A binder to this site on large ribosomal subunit protein bL9, from an unclassified Chloroflexota, has to cover a nonpolar strip of leucines and alanines along a helix while accommodating the glutamates and amide side chains around it. Our starting design is a helical minibinder of 81 residues. Every structure and effect described here is predicted, and none rests on a binding measurement.

Target sequence: MEILFIKDVPGVGKAGQTKNVADGYARNYLLPRNLAIIASPSAVKQAEALKLAAAKRDAETLQEAQLLANALNALQLKFTVKAGANDRLFGAITAADISERLEKEHQIHLDKRKLELDHPIKDLGERSIPVKLHPQVDAGVRVLVEREAA

Starting binder: SREALKRRLKKIANQAHEKIQSGLYILWAKLIKKLKKKLDDGKVTDDEYRDIRRKIRQKLIKKNNAGVAKHKIIIQRIEEL

Folding the sequences together gives this model.
Amino acid sequence: MEILFIKDVPGVGKAGQTKNVADGYARNYLLPRNLAIIASPSAVKQAEALKLAAAKRDAETLQEAQLLANALNALQLKFTVKAGANDRLFGAITAADISERLEKEHQIHLDKRKLELDHPIKDLGERSIPVKLHPQVDAGVRVLVEREAA
Amino acid sequence: SREALKRRLKKIANQAHEKIQSGLYILWAKLIKKLKKKLDDGKVTDDEYRDIRRKIRQKLIKKNNAGVAKHKIIIQRIEEL
């Protein structure tokens, strides 16, 4: 019996996969539990169409993420701040500050939660802040922190 | 020196690349913001929004890819000096 899985069945099949299985296994286990349906020509055609649409949407989001990644990788954000004698800031630069600066200076709207900044920046210097824009697309925001002239 | 020249040329090339890439994304963001407003105002349907967005994306990706390819060639030529 040819069936179409609608849920993952470990070791047997994945959702969206068509497979020939033993008739008893389909009739007594897969079909009654709504783990699969009979693979009619129309069901198979619909499953392939959904798979293609999902792949197209993922490819489109990948392309848009790459546009943003290329822009982020090419720029550098400069912060001029007050700092102590040991190059320690009196305050800190947060992911929110970086996100706000990207919007104001570069017209880039980046969710601050995408910035992989474990701790606010408290020292002078340059660093690259990782950003995961898509499972297949990473970027880095270069941040330069300089001392403010008195 | 030869290495100091290479570093200077790479800096110029990288600054030009930054302007191109930032400009392409700013244009994308501006066009999509305007298109989204039309969708919110009911001037375009959801299907029209998606189709126009796709067309804009394809055009800008083509320009982006051309810019990235040119930058790689320029950097390679500088390295070969």
């Amino acid at each position: 019996m040819e069936i179409l899985f609608i849920k993952d069945v470990p070791g047997v099949g994945k959702a969206g996969q068509t497979k020939n299985v033993a008739d008893g296994y389909a009739r007594n286990y897969l079909l009654p539990r709504n783990l699969a349906i009979i693979a009619s020509p129309s069901a198979v055609k619909q499953a392939e169409a959904l798979k293609l649409a999902a792949a197209k949407r993922d490819a489109e989001t990948l392309q848009e993420a790459q546009l943003l990644a290329n822009a982020l990788n090419a720029l550098q954000l400069k912060f001029t701040v007050k700092a102590g004698a040991n190059d320690r800031l009196f305050g800190a630069i947060t992911a929110a500050d970086i996100s706000e600066r990207l919007e104001k200076e570069h017209q880039i709207h980046l969710d601050k939660r995408k910035l992989e900044l474990d701790h606010p920046i408290k020292d002078l210097g340059e660093r690259s802040i990782p950003v995961k824009l898509h499972p297949q697309v990473d970027a880095g925001v270069r941040v330069l922190v300089e001392r403010e002239a008195a | 020196s030869r290495e100091a020249l290479k570093r200077r040329l790479k800096k110029i090339a990288n600054q030009a690349h930054e302007k191109i890439q930032s400009g392409l994304y700013i244009l994308w963001a501006k066009l999509i913001k305007k298109l989204k407003k039309k969708l919110d105002d009911g001037k375009v349907t959801d299907d029209e929004y998606r189709d126009i967005r796709r067309k804009i994306r394809q055009k800008l990706i083509k320009k982006n890819n051309a810019g990235v390819a040119k930058h790689k060639i320029i950097i390679q030529r500088i390295e070969e000096l």

From the binder's helix 1, Y25 and W28 lie against the nonpolar strip, with E18, Q21 and I26 around them. Helix 2 adds I61 and N64, and sets R53 and R57 against the target's glutamates. All mutations are in the binder, and each step modifies the running best, which is initially this design.

## Step 1: E18F and Y25I

With E18F and Y25I, both in helix 1, the design is expected to be a much weaker binder. E18 normally rests on the target's A74 and L75, and Y25 on its L67, L68, A71 and I108. The variant has no reliable bound arrangement, and the loss cannot be divided between the mutations.

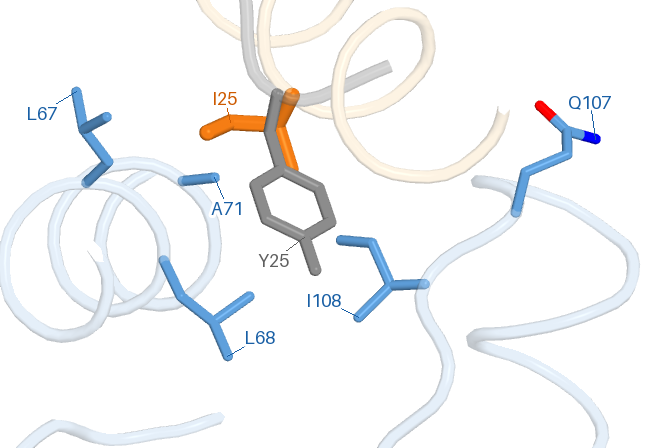
Y25I beside target L67, L68, A71, Q107 and I108, with the old side chain gray, the new one orange and target residues blue. Only one of the repeated predictions is pictured each time, with dashes for its possible hydrogen bonds; the text goes by what most predictions agree on, which may be fewer bonds.

## Step 2: R57E

R57E, in helix 2, is expected to give a weaker binder. The arginine forms salt bridges with the target's E60 and E64. The variant cannot be placed with confidence, but a glutamate here would presumably turn attraction into repulsion.

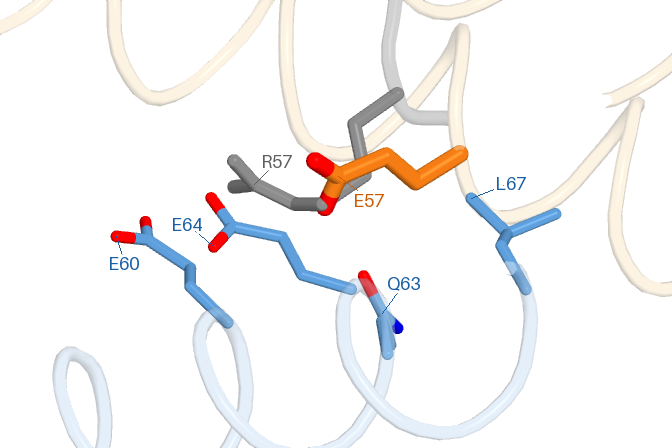
R57E with target E60, Q63, E64 and L67.

## Step 3: Q21R and I26E

Combining Q21R and I26E in helix 1 yields a much weaker predicted binder. Beforehand, Q21 touches the target's N70 and I26 its Q107; afterwards, the docking is uncertain. Placing charges against neutral amides may cost more in lost hydration than it returns, though either mutation could be responsible.

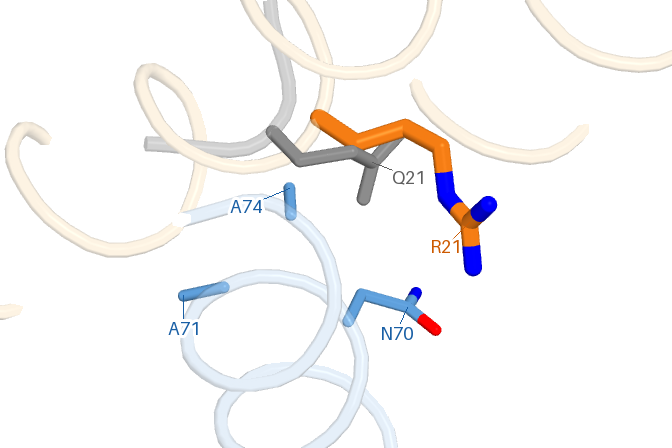
Q21R near target N70, A71 and A74.

## Step 4: Y25L and N64Y

A much weaker binder is expected from Y25L with N64Y. The pair removes the ring from the nonpolar strip and replaces a helix 2 asparagine that touches the target's L67 and hydrogen bonds to its N70. No dependable complex emerges to show what the replacements do.

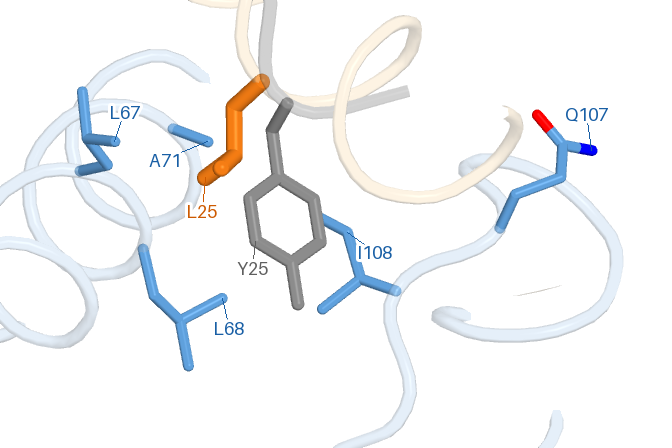
Y25L among target L67, L68, A71, Q107 and I108.

## Step 5: I26Q

The I26Q variant is expected to be a stronger binder and becomes the running best. Isoleucine merely leans on Q107 in a target loop. Glutamine lies against both H106 and Q107, hydrogen bonding to Q107 and to the H106 backbone, so a neutral amide seems well matched to this polar edge. Elsewhere, the binder's S22 gains a hydrogen bond to target H106, and its E18 gains one to the backbone of target Q76.

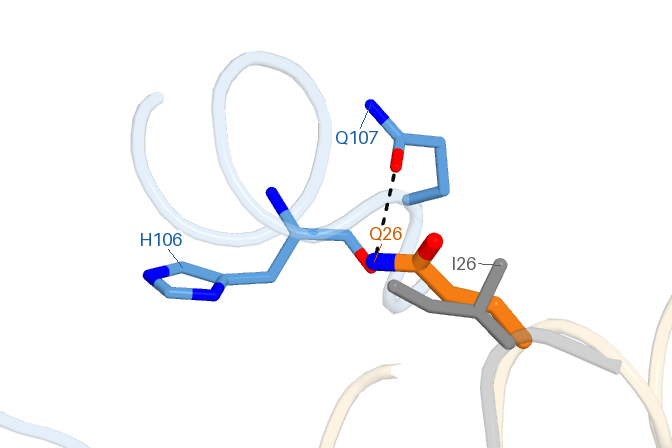
I26Q next to target H106 and Q107.

## Step 6: Q21F and R54K

Together, Q21F and R54K are predicted to make a weaker binder. Phenylalanine meets the same target residues as glutamine, N70 and A74. On helix 2, R54 has no consistent partner, whereas lysine comes near the target's K56, a like charge. The binder's L60 settles on target L67, but its S22 loses the hydrogen bond to H106. Repulsion or an awkward ring could each contribute.

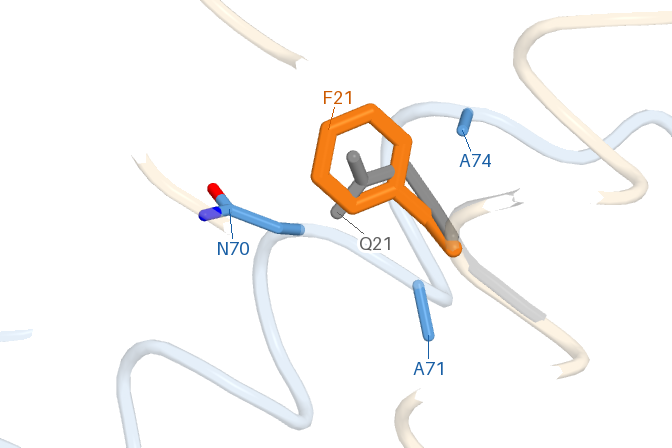
Q21F with target N70, A71 and A74.

## Step 7: L60F

L60F leaves expected binding about the same and is not kept. This helix 2 leucine only grazes the target's L67. Phenylalanine makes fuller contact, but the binder's Q21 slips off target N70, perhaps cancelling any benefit.

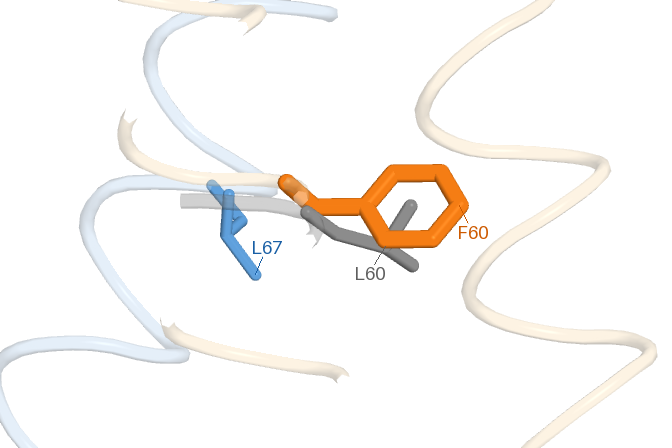
L60F beside target L67.

## Step 8: Y25I

On its own, Y25I is expected to produce a much weaker binder. Tyrosine spans the target's L67, L68, A71 and I108, and with isoleucine there is no convincing bound pose. A short, branched side chain probably cannot reach from helix to loop as the ring does. This mutation could be enough to explain step 1.

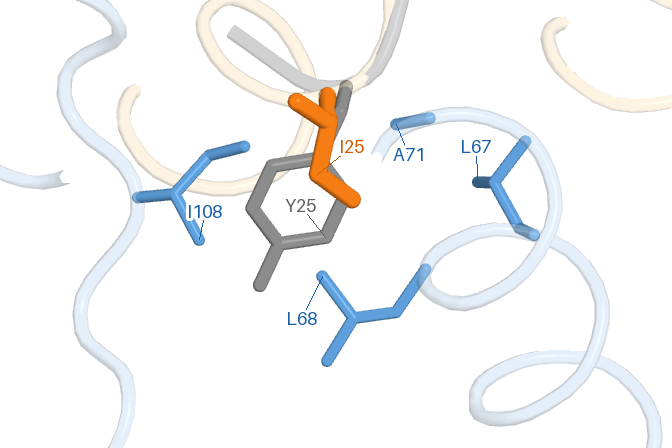
Y25I with target L67, L68, A71 and I108.

## Step 9: N64W

For N64W, the prediction is a much weaker binder. Tryptophan still touches the target's N70 but gives up asparagine's hydrogen bond to it and the contact with L67. The binder's H17 and Q21 leave target A74 and N70, respectively, while its R50 and R54 approach the target's positively charged R57 and K56. The bulky ring appears to shift the whole interface.

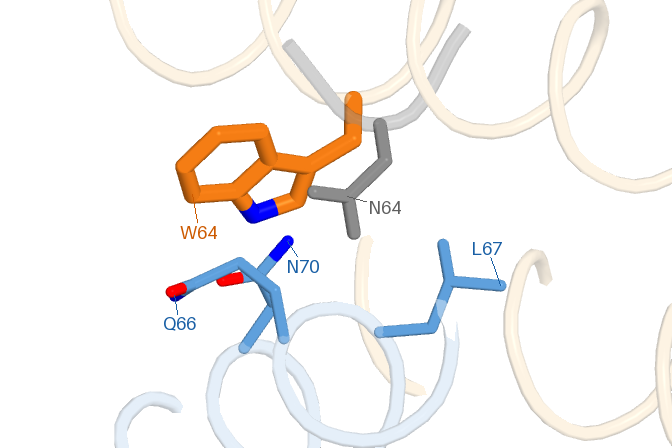
N64W near target Q66, L67 and N70.

## Step 10: E18Q

E18Q is expected to bind about as well as the running best, so E18 stays. Glutamine still rests on the target's A74 and L75 but lacks the hydrogen bond to the Q76 backbone. Target H106 also loses its hydrogen bond with binder S22 and its packing with Q26. Neither these interactions nor the charge seems essential.

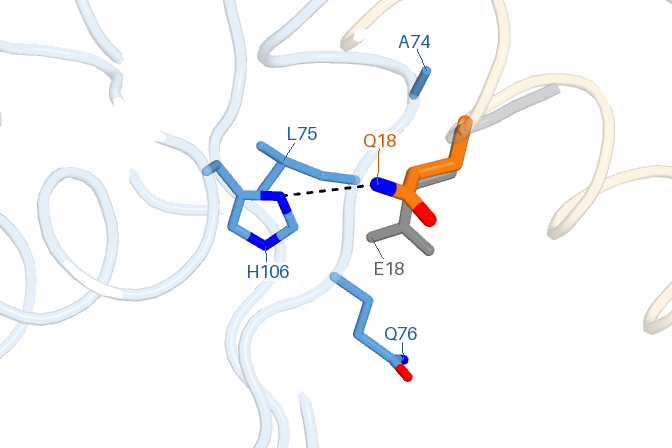
E18Q alongside target A74, L75, Q76 and H106.

## Step 11: Q21M

Q21M gives what is expected to be a stronger binder, and it is carried forward with I26Q. Both side chains touch the target's N70 and A74, so no new partner explains the gain. Methionine, flexible and nonpolar, may simply cover the alanine better than an amide does.

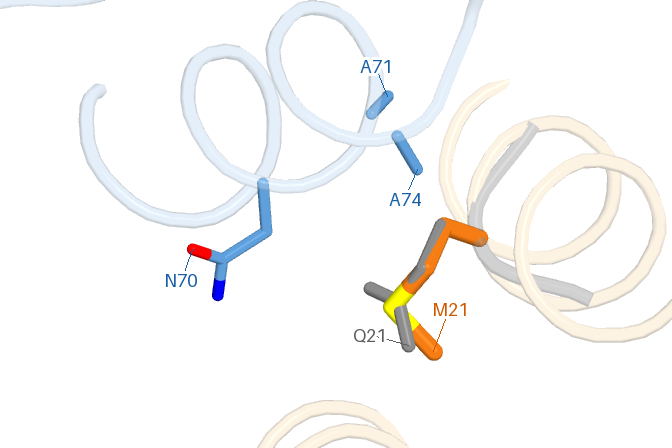
Q21M beside target N70, A71 and A74.

## Step 12: H17R

With H17R in helix 1, we expect a much weaker binder. Histidine and arginine both lie against the target's A74, and the contacts leave this large loss unexplained.

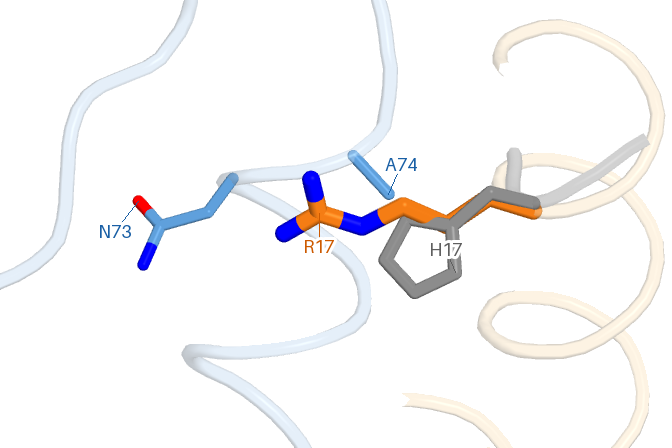
H17R with target N73 and A74.

## Step 13: W28H

The W28H design is expected to be a far weaker binder. Tryptophan covers the target's E64 and L67, while histidine reaches only L67; the binder's Q26 also stops packing against target H106. The smaller, more polar ring probably buries less of the target helix.

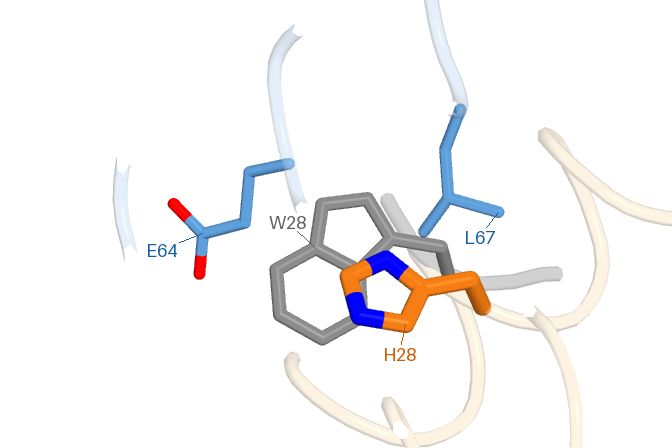
W28H next to target E64 and L67.

## Step 14: Y25T

Predicted binding is much weaker with Y25T. Threonine retains a hydroxyl but lacks the ring that covers the target's L67, L68, A71 and I108, and the binder's placement becomes uncertain. Taken with isoleucine, this suggests that tyrosine's reach and broad face are what count.

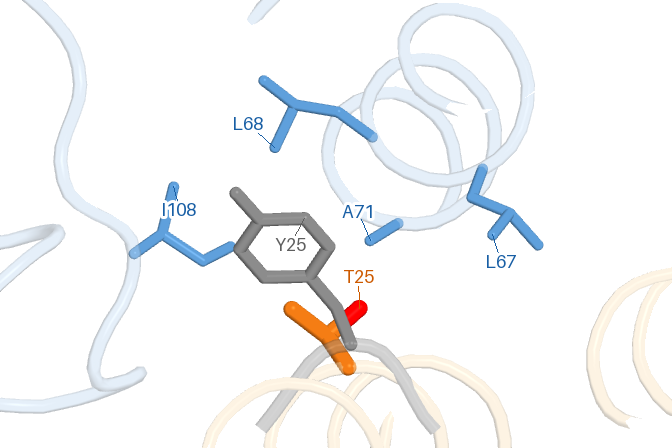
Y25T among target L67, L68, A71 and I108.

## Step 15: L60V

L60V should make neither a stronger nor a weaker binder, by prediction, and leucine is retained. Valine sits against the target's L67, which leucine just brushes. Since phenylalanine also makes little difference, this position looks tolerant of nonpolar side chains of different sizes.

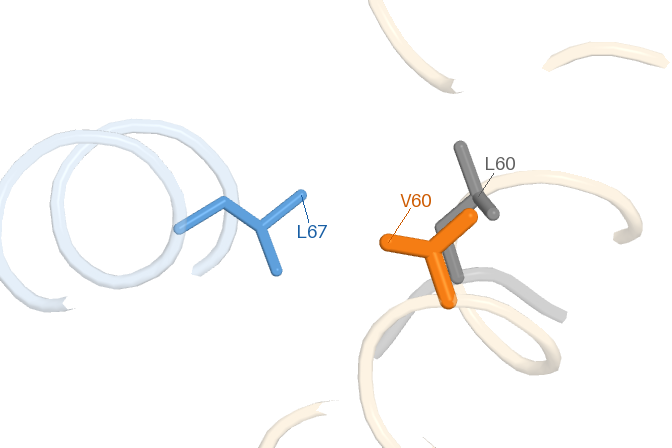
L60V near target L67.

## Step 16: E18W

E18W is expected to result in a much weaker binder. Tryptophan stays on the target's A74 and L75 but loses the hydrogen bond to the Q76 backbone, and the binder's H17 leaves A74. Glutamine loses that bond harmlessly, so bulk is the likelier cause.

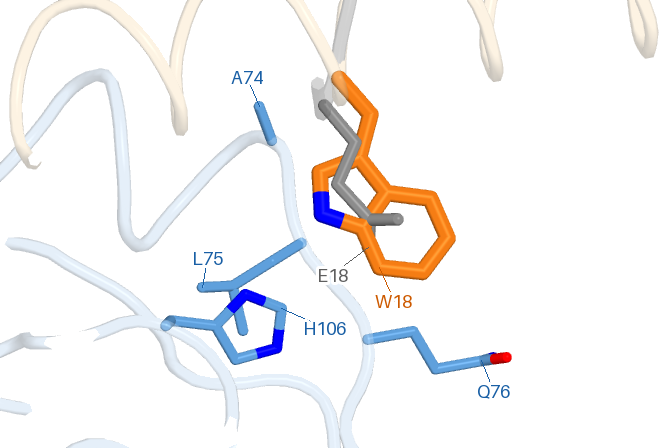
E18W with target A74, L75, Q76 and H106.

## Step 17: E18D

Shortening the same side chain with E18D gives a weaker expected binder. Aspartate keeps the charge and the contacts with target A74 and L75, though not the bond to Q76. Given that glutamine is tolerated, length seems to matter more than charge.

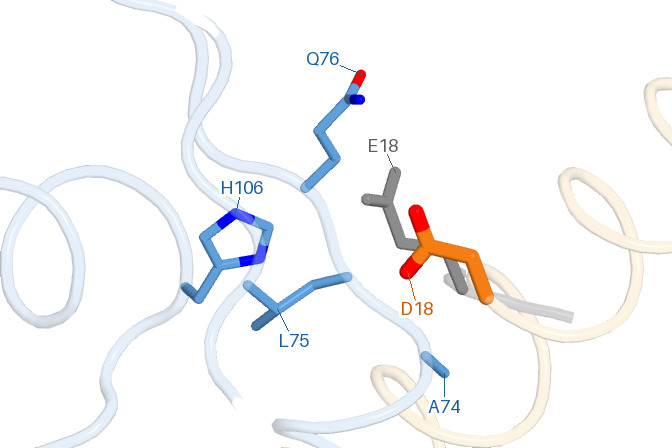
E18D beside target A74, L75, Q76 and H106.

## Step 18: E18I and N64Y

E18I paired with N64Y is expected to be a far weaker binder. Isoleucine keeps the target's A74 but loses L75 and Q76. Tyrosine preserves the hydrogen bond to target N70 but leaves L67. The binder's H17 and M21 also lose their packing, which suggests that helix 1 is displaced, although neither mutation can be singled out.

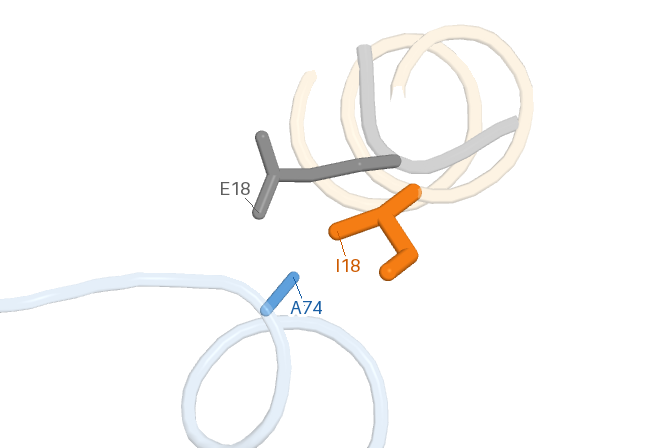
E18I near target A74, with the old binder laid onto the new pose.

## Step 19: I61L and N64M

With I61L and N64M in helix 2, the design is expected to be a stronger binder, and both are kept. Leucine adds the target's Q66 to the existing contacts with Q63 and L67. Methionine stays on target L67 and N70 and extends to A71, while the binder's N65 takes over hydrogen bonding to N70.

In exchange, binder M21 leaves target N70, Q26 loses its bond to the target's H106 backbone, and R57 loses its salt bridge to target E60. Better coverage of the nonpolar strip plausibly outweighs these losses, but the credit belongs to the pair.

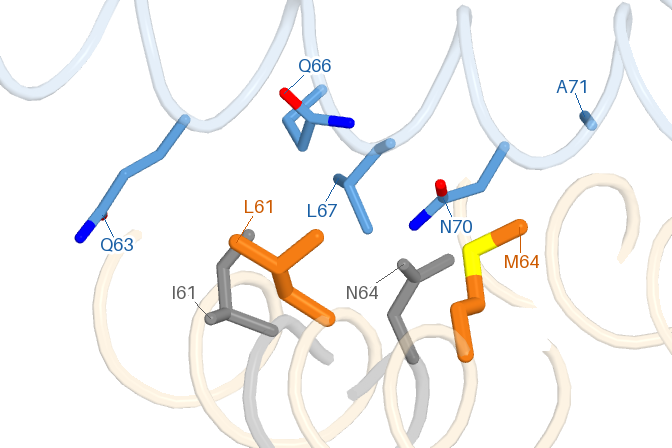
N64M and I61L with target Q63, Q66, L67, N70 and A71.

## What this target wants

The best design overall carries Q21M, I26Q, I61L and N64M, and is expected to be a much stronger binder than the start.

Final binder: SREALKRRLKKIANQAHEKIMSGLYQLWAKLIKKLKKKLDDGKVTDDEYRDIRRKIRQKLLKKMNAGVAKHKIIIQRIEEL

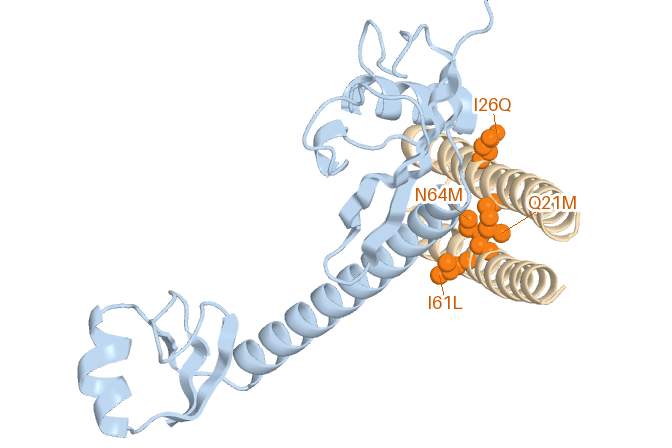
The final complex, with the target pale blue, the binder pale orange and side chains that differ from the start as orange spheres.

The predictions favor large aromatic side chains at the center of the binder's face: Y25 across the target's L67, L68, A71 and I108, and W28 over its E64 and L67. Beside them, they favor flexible nonpolar residues, with M21 on target A74 and the L61 and M64 pair along the target helix.

At the edges, the preferred binder has glutamine at 26 facing the target's H106 and Q107, and keeps R53 and R57 against target E64. Binder position 18 does best with glutamate or glutamine, position 17 prefers histidine to arginine, and position 60 accepts leucine, valine or phenylalanine.

The predictions argue against shrinking the binder's Y25 or W28, reversing the charge at 57, shortening the side chain at 18, or putting bulky rings at 18 or 64. Added nonpolar surface appears to help only where its shape fits the target.